Q: The target is a DNA mismatch repair protein MutS-like N-terminal domain-containing protein from Bacteroides.

Target sequence: MTSKDFIEAEAGNNGSIILYREGLFWKAYEKSAYAVCTQIKPLKAIKRRLKSLGGSEIVSVGFPCKHEQKYIGFLEHMETMPDRLVLRTLKPIDGQRFEEWKQELSSEHSVVGRRDACVQNLSRSDIPHGELIVRIRMFNLAESTPMDCILFVNELKKML

Starting binder: SNFYLSAEYYSPEERAYYRRAMGRYLLDPALELLRALRARLDREGAAMGYSRRERRIMRAALSRGIRLVRRAKQ

This is the structural model for those sequences.
């Protein structure tokens, strides 16, 4: 999905929190971000001006996936997908108040090199949560040769 | 999905949290386990049937693994 897709998904949103899984975070945009910040928890929202939006601004907020139950576990699920949740808000979203809230946020500009580094770090990580731990726990020192230990460490390097 | 574009919106604080969470819940336990393997090799390697030469090679490999994990933490 592009930045325009996130904005379009939020058009006409008056009662939903749409969350996207991005690495270790659930991320919300625009009205959904406003609803999280004002109805759930006042997390720090980030406003960025993006070239991909013709210089228009987009607002986002995120929270760690491990905190999902704490922040949104009590909300009604309207849609559940591996990388996307749609939840019902506690209160309707006021579009005018959202725009006022958005205007008051400090703006940050995106950095092209930062974008690539962040995506590559998250996407290129071959370390699913816990797999590194499992691999080390399953290593049988007593039945390994010295070569097996060297190969084991090389496999850990590929995971890192 | 367009995960590439979504990463553009991570704040410095979110990235710092991601780095800390990875260190705390993945890399620290990995480091603890690798150190335990090396310690077991040092205590029990001869009883497991390894020669001094074999234990030296295995210990060097495990020590390198420990350094790799430490560097991934920062």
């Amino acid at each position: 999905m592009t930045s325009k897709d996130f904005i379009e998904a939020e058009a006409g949103n008056n009662g939903s929190i749409i969350l996207y899984r991005e690495g270790l975070f659930w991320k919300a945009y625009e009205k959904s971000a406003y609803a999280v910040c004002t109805q759930i928890k006042p997390l720090k929202a980030i406003k960025r001006r993006l070239k991909s939006l013709g210089g228009s601004e987009i607002v986002s907020v995120g929270f760690p996936c491990k905190h999902e139950q704490k922040y949104i576990g009590f909300l009604e699920h309207m849609e559940t997908m591996p990388d996307r949740l749609v939840l019902r808000t506690l209160k309707p979203i006021d579009g005018q108040r959202f725009e006022e809230w958005k205007q008051e946020l400090s703006s940050e500009h995106s950095v092209v090199g930062r974008r690539d580094a962040c995506v590559q770090n998250l996407s290129r990580s071959d370390i699913p949560h816990g797999e590194l731990i499992v691999r080390i726990r399953m290593f049988n020192l007593a039945e390994s040769t010295p070569m097996d230990c060297i190969l084991f460490v090389n496999e850990l390097k590929k995971m890192l | 999905s367009n995960f590439y574009l979504s990463a553009e919106y991570y704040s410095p604080e979110e990235r710092a949290y991601y780095r800390r969470a990875m260190g705390r819940y993945l890399l620290d336990p990995a480091l603890e386990l690798l150190r335990a393997l090396r310690a077991r090799l040092d205590r029990e390697g001869a009883a497991m049937g390894y020669s001094r030469r074999e234990r030296r090679i295995m210990r060097a490999a495990l020590s390198r693994g420990i350094r790799l994990v430490r560097r991934a933490k920062q």

A: Every structure and every change in binding described here is computed, not measured.

Q: What does Y to D at position 4 do? This tyrosine in the binder's first helix has no steady target contact.

A: The variant is predicted to bind much more weakly, with no reliable pose. The contacts don't explain why, and the starting design remains the incumbent.

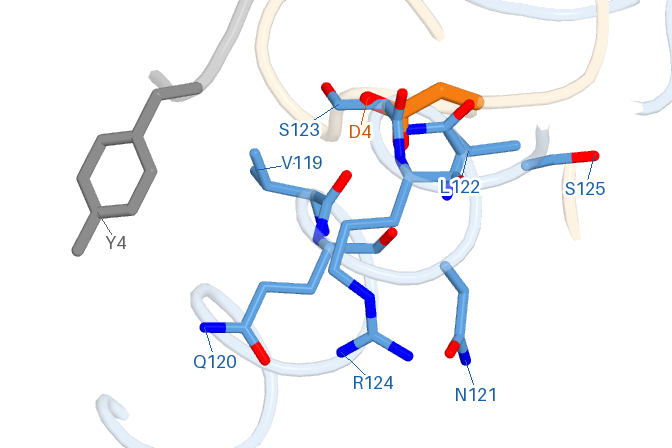
Y to D at position 4, overlaid on the earlier pose near target V119 to S125, with the old side chain gray, the new one orange and target residues blue. These views use one predicted model apiece and draw its polar contacts as dashes; the discussion ignores those that don't recur across predictions.

Q: And V to S at position 69, where the third helix just grazes target L160?

A: Computed binding goes down sharply, and no dependable pose emerges. Serine may be too polar for the edge of a hydrophobic surface.

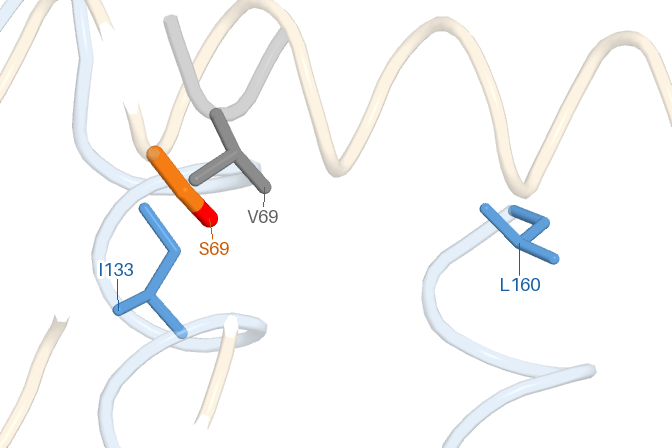
V to S at position 69, with target I133 and L160.

Q: R15, in the second helix, has no lasting target contact. What about R to W at position 15?

A: This is expected to reduce affinity. The pose becomes uncertain, and no lost contact accounts for that.

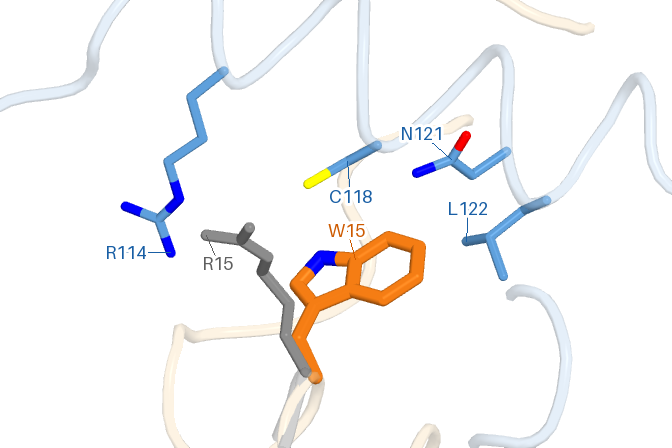
R to W at position 15, overlaid on the earlier pose near target R114, C118 and L122.

Q: Binder A30, also in the second helix, packs against target L132. How does A to D at position 30 fare?

A: It is predicted to bind far worse, without a settled pose. Burying a charge against leucine is probably costly.

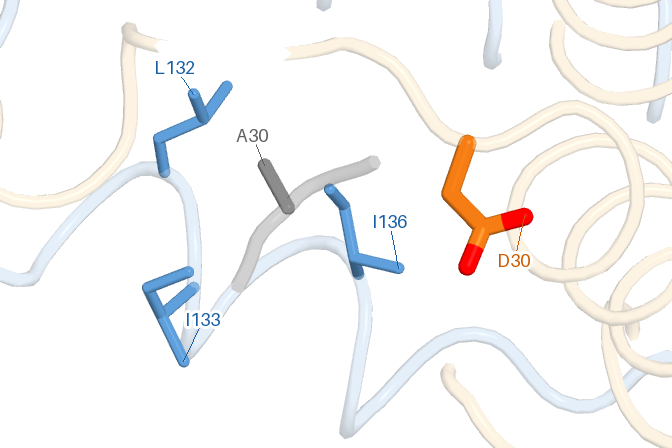
A to D at position 30, overlaid on the earlier pose near target L132, I133 and I136.

Q: And A to F at position 30, facing that same leucine?

A: Computed binding again falls steeply, leaving no reliable pose. Since both a charge and a large hydrophobic ring lose, the site probably needs something small and nonpolar.

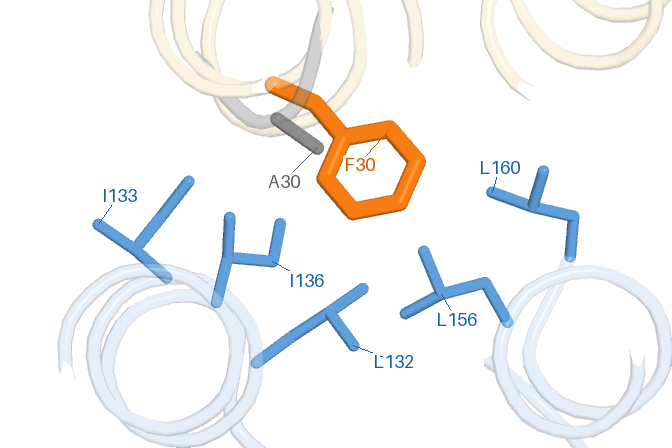
A to F at position 30, with target L132, I133, I136 and L156.

Q: What about P to D at position 12? The proline opens the second helix and has no steady target contact.

A: The variant is predicted to bind much more weakly, and its placement is unclear. Proline may help shape the turn into the helix, but the contacts offer no explanation.

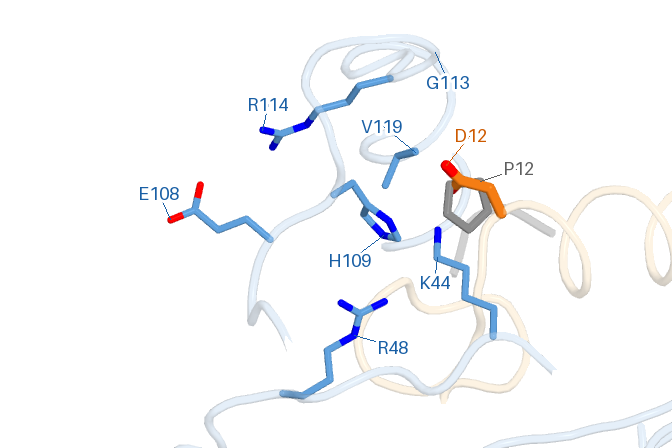
P to D at position 12, with target K44, R48 and R114.

Q: Next come S to L at position 6, G to W at position 65 and L to W at position 68. S6 has no steady contact, while in the third helix G65 brushes target V153 and L68 lies against target K157.

A: Together they are expected to reduce affinity greatly. No credible pose results. The tryptophans may crowd the interface, though no single mutation can be blamed.

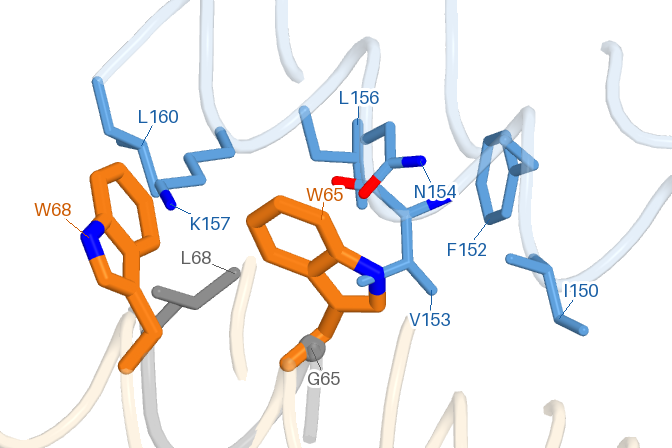
G to W at position 65 and L to W at position 68, overlaid on the earlier pose near target V153 and K157.

Q: What of E to L at position 8, R to Q at position 40 and L to D at position 41? E8 grazes target R48 and R115. In the second helix, R40 packs against target L141 and L41 just reaches it.

A: Computed binding goes far down, with no trustworthy pose. A shorter side chain and an acid beside target L141 could spoil its packing, but the effects aren't separated.

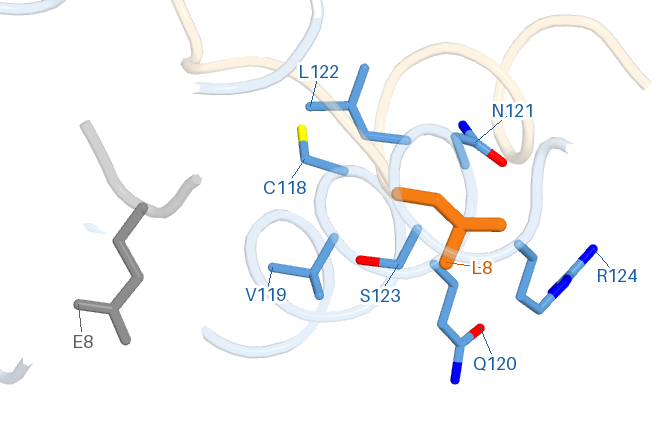
E to L at position 8, overlaid on the earlier pose near target C118 to R124.

Q: Binder E54, early in the third helix, rests on target P146. What does E to D at position 54 do?

A: It is predicted to bind more tightly and becomes the incumbent. D54 still rests on P146, but the pose shifts: binder F3 meets target L160, binder L5 meets target F25, and binder Y10 hydrogen-bonds to target E22. The shorter acid may allow a different seating, although its own contact doesn't explain the gain.

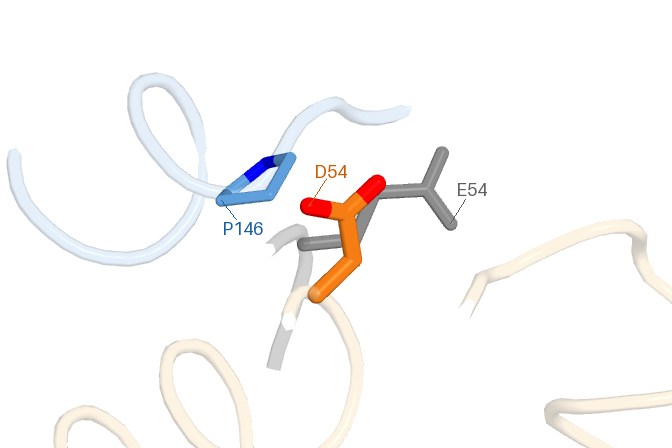
E to D at position 54, with target P146.

Q: Now M to L at position 22, A to L at position 61 and L to A at position 62? M22, in the second helix, touches target H129. In the third, A61 sits against target C149 and I150, and L62 skims target F152 and V153.

A: The variant is predicted to bind far worse than the incumbent, with no clear pose. Leucine may overfill position 61 while alanine leaves a gap next door, but neither is tested alone.

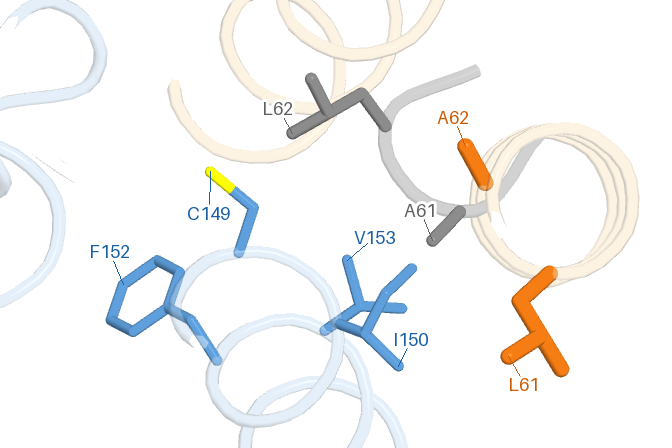
A to L at position 61 and L to A at position 62, with target C149, I150, F152 and V153.

Q: How about A to K at position 7, Y to F at position 9 and Y to M at position 18? A7 has no steady contact. Y9, in the first helix, touches target R48 and C118 and makes a backbone hydrogen bond to target K27. Y18, in the second, touches target L24 and hydrogen-bonds to target H129 and the S125 backbone.

A: These are expected to enhance affinity, and all three pass into the new incumbent. The pose shifts, with F9 against target Y29, I58 and S60, M18 against target F25, and K7 without a steady partner. Binder L5 and Y10 lose their recent contacts, and binder E14 loses a hydrogen bond to the target G62 backbone. Nonpolar packing may outweigh the lost hydrogen bonds, but the credit belongs to the set.

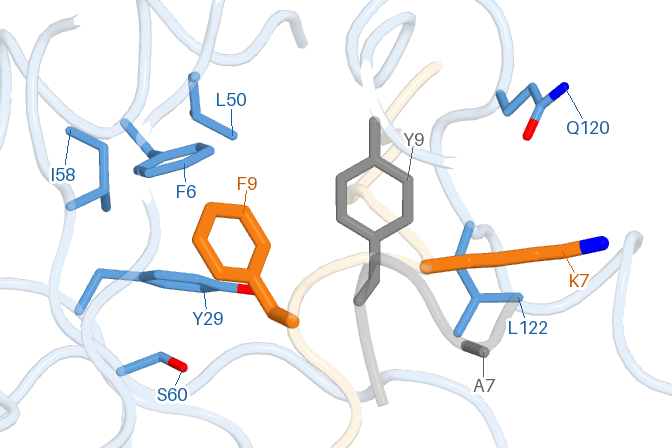
Y to F at position 9 and A to K at position 7, with target Y29, I58, S60 and L122.

Q: What follows from S to L at position 6, F to Q at position 9 and R to F at position 40? S6 grazes target E22, F9 has the packing just described, and R40 still lies on target L141.

A: Computed binding drops heavily, and the pose is unresolved. Losing the ring at position 9 could matter, but the other mutations also alter positions changed in earlier losing variants.

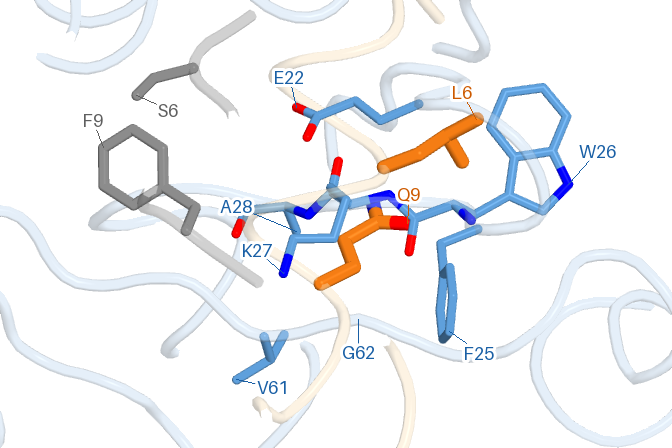
F to Q at position 9 and S to L at position 6, overlaid on the earlier pose near target E22, F25 and K27.

Q: And Y to F at position 4, L to F at position 5 and L to D at position 27? Y4 brushes target M1, and L5 touches target F6, E22 and Y29. L27, in the second helix, lightly meets target L132 and L160.

A: The variant is predicted to bind much more weakly. In a shifted pose, F4 packs against target M1, T2, Y20 and Y29, F5 against target S3, F6, Y29 and L50, and binder F3 against target G23. However, D27 has no steady contact, and binder L26 leaves target L132 and I133. That hydrophobic patch may matter more than the added aromatic packing.

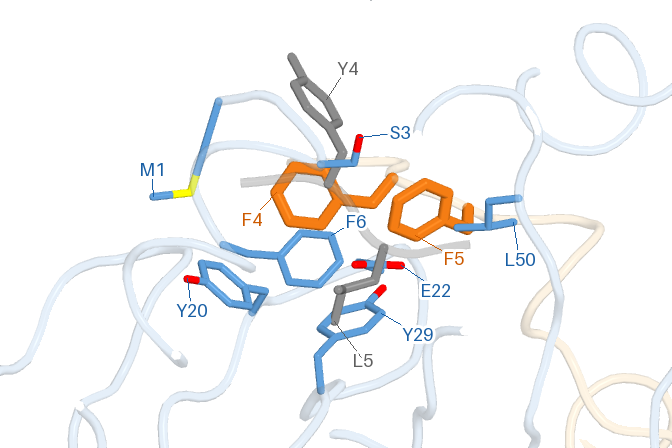
Y to F at position 4 and L to F at position 5, with target M1, F6, Y20 and Y29.

Q: P29, within the binder's second helix, only grazes target I133. What does P to K at position 29 do?

A: Computed binding goes up, making this the incumbent. K29 packs against I133. As the pose shifts, binder R19 hydrogen-bonds to the target D126 backbone and binder L27 meets target H129, while binder L26 leaves target L132 and binder L33 leaves target R137. Removing proline probably regularizes the helix, and lysine's hydrocarbon stem suits an isoleucine neighbour.

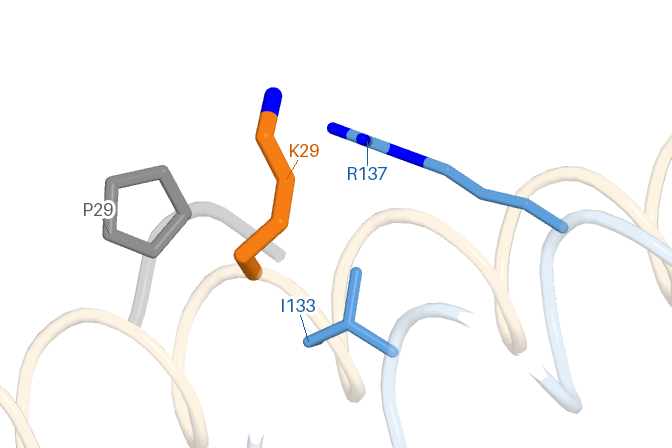
P to K at position 29, with the old binder overlaid on the new pose near target I133 and R137.

Q: In this incumbent, L5 has no steady target contact. What about L to Q at position 5?

A: It is predicted to bind far worse, with no reliable pose. The leucine might support the binder's own fold, but the target contacts give no reason.

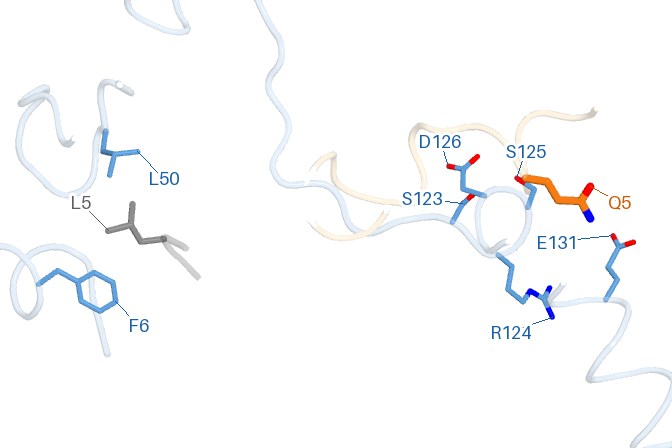
L to Q at position 5, overlaid on the earlier pose near target F6, L50 and R124.

Q: Next are Y to H at position 4, Y to Q at position 17 and L to I at position 37. Neither tyrosine has a steady contact, while L37, in the second helix, packs against target F139 and F152.

A: A large fall in affinity is expected, and the pose is uncertain. Isoleucine branches nearer the backbone and may fit those rings poorly, though either tyrosine mutation could contribute.

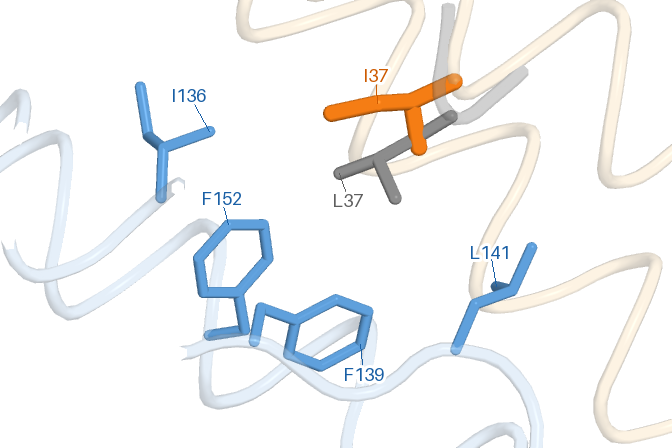
L to I at position 37, overlaid on the earlier pose near target I136, F139, L141 and F152.

Q: What about N to D at position 2, M to Y at position 18 and D to E at position 54? N2, in the opening loop, and M18 now lack steady contacts, and D54 rests on target P146.

A: Computed binding is about the same, so the incumbent stays. The pose shifts, and D2 forms a salt bridge with target R124. Y18 touches target F25, I46 and G62, hydrogen-bonding to the G62 backbone, and binder F3 also meets F25. E54 keeps P146. Two earlier mutations are reversed without a net cost, so they may be dispensable here, unless D2 compensates.

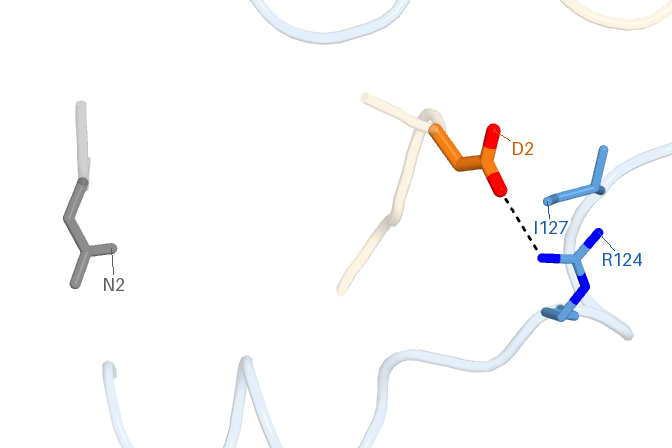
N to D at position 2, with the old binder overlaid on the new pose near target R124 and I127.

Q: And A to W at position 61, where the alanine sits against target C149 and I150?

A: The variant is predicted to bind much more weakly, with no dependable pose. As with the earlier leucine variant, there is probably too little room for a larger side chain.

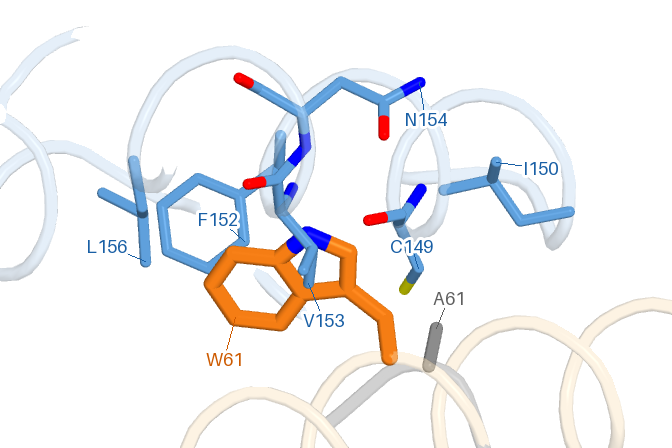
A to W at position 61, with target C149, I150 and V153.

Q: Which design is best overall?

A: The incumbent carrying K7, F9, M18, K29 and D54. It is predicted to bind far more tightly than the start, with a confidently modelled interface.

Final sequence: SNFYLSKEFYSPEERAYMRRAMGRYLLDKALELLRALRARLDREGAAMGYSRRDRRIMRAALSRGIRLVRRAKQ

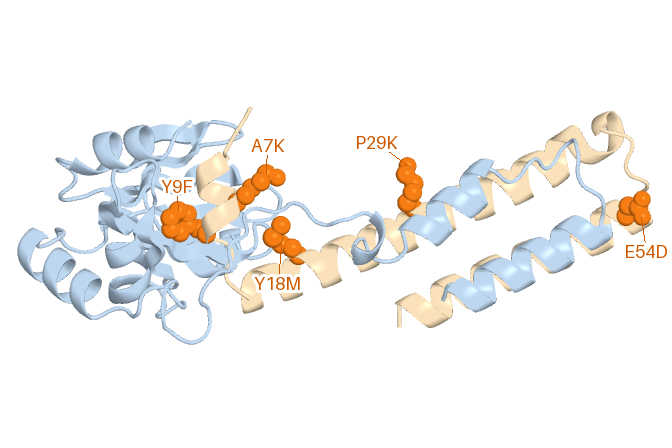
The whole final complex, with the target pale blue, the binder pale orange and side chains that differ from the start as orange spheres.

Q: What does this target want from a binder?

A: The predictions favor two helices laid across its largely hydrophobic C-terminal region. From the binder's second helix, L26, K29, A30, L33, L34 and L37 cover target L132, I133, I136, F139, F152 and L156, while R40 and M48 meet target L141. From the third, D54, I57, M58 and A61 cover target P146, C149 and I150. Hydrogen bonds line the edges: binder R19 to the target D126 backbone, binder Y50 to the target L141 and S144 backbone, and binder R64 to target N154. Many of these binder positions are never varied alone, so their roles are inferred from structure.

The single mutations favor small alanines at 30 and 61, lysine over proline at 29, valine over serine at 69 and, with less certainty, aspartate at 54. The predictions argue against bulk at the close-packed alanines and acids facing the hydrophobic surface. They also favor keeping binder Y4, L5, P12 and R15, since replacing them lowers computed binding even when they have no steady target contact.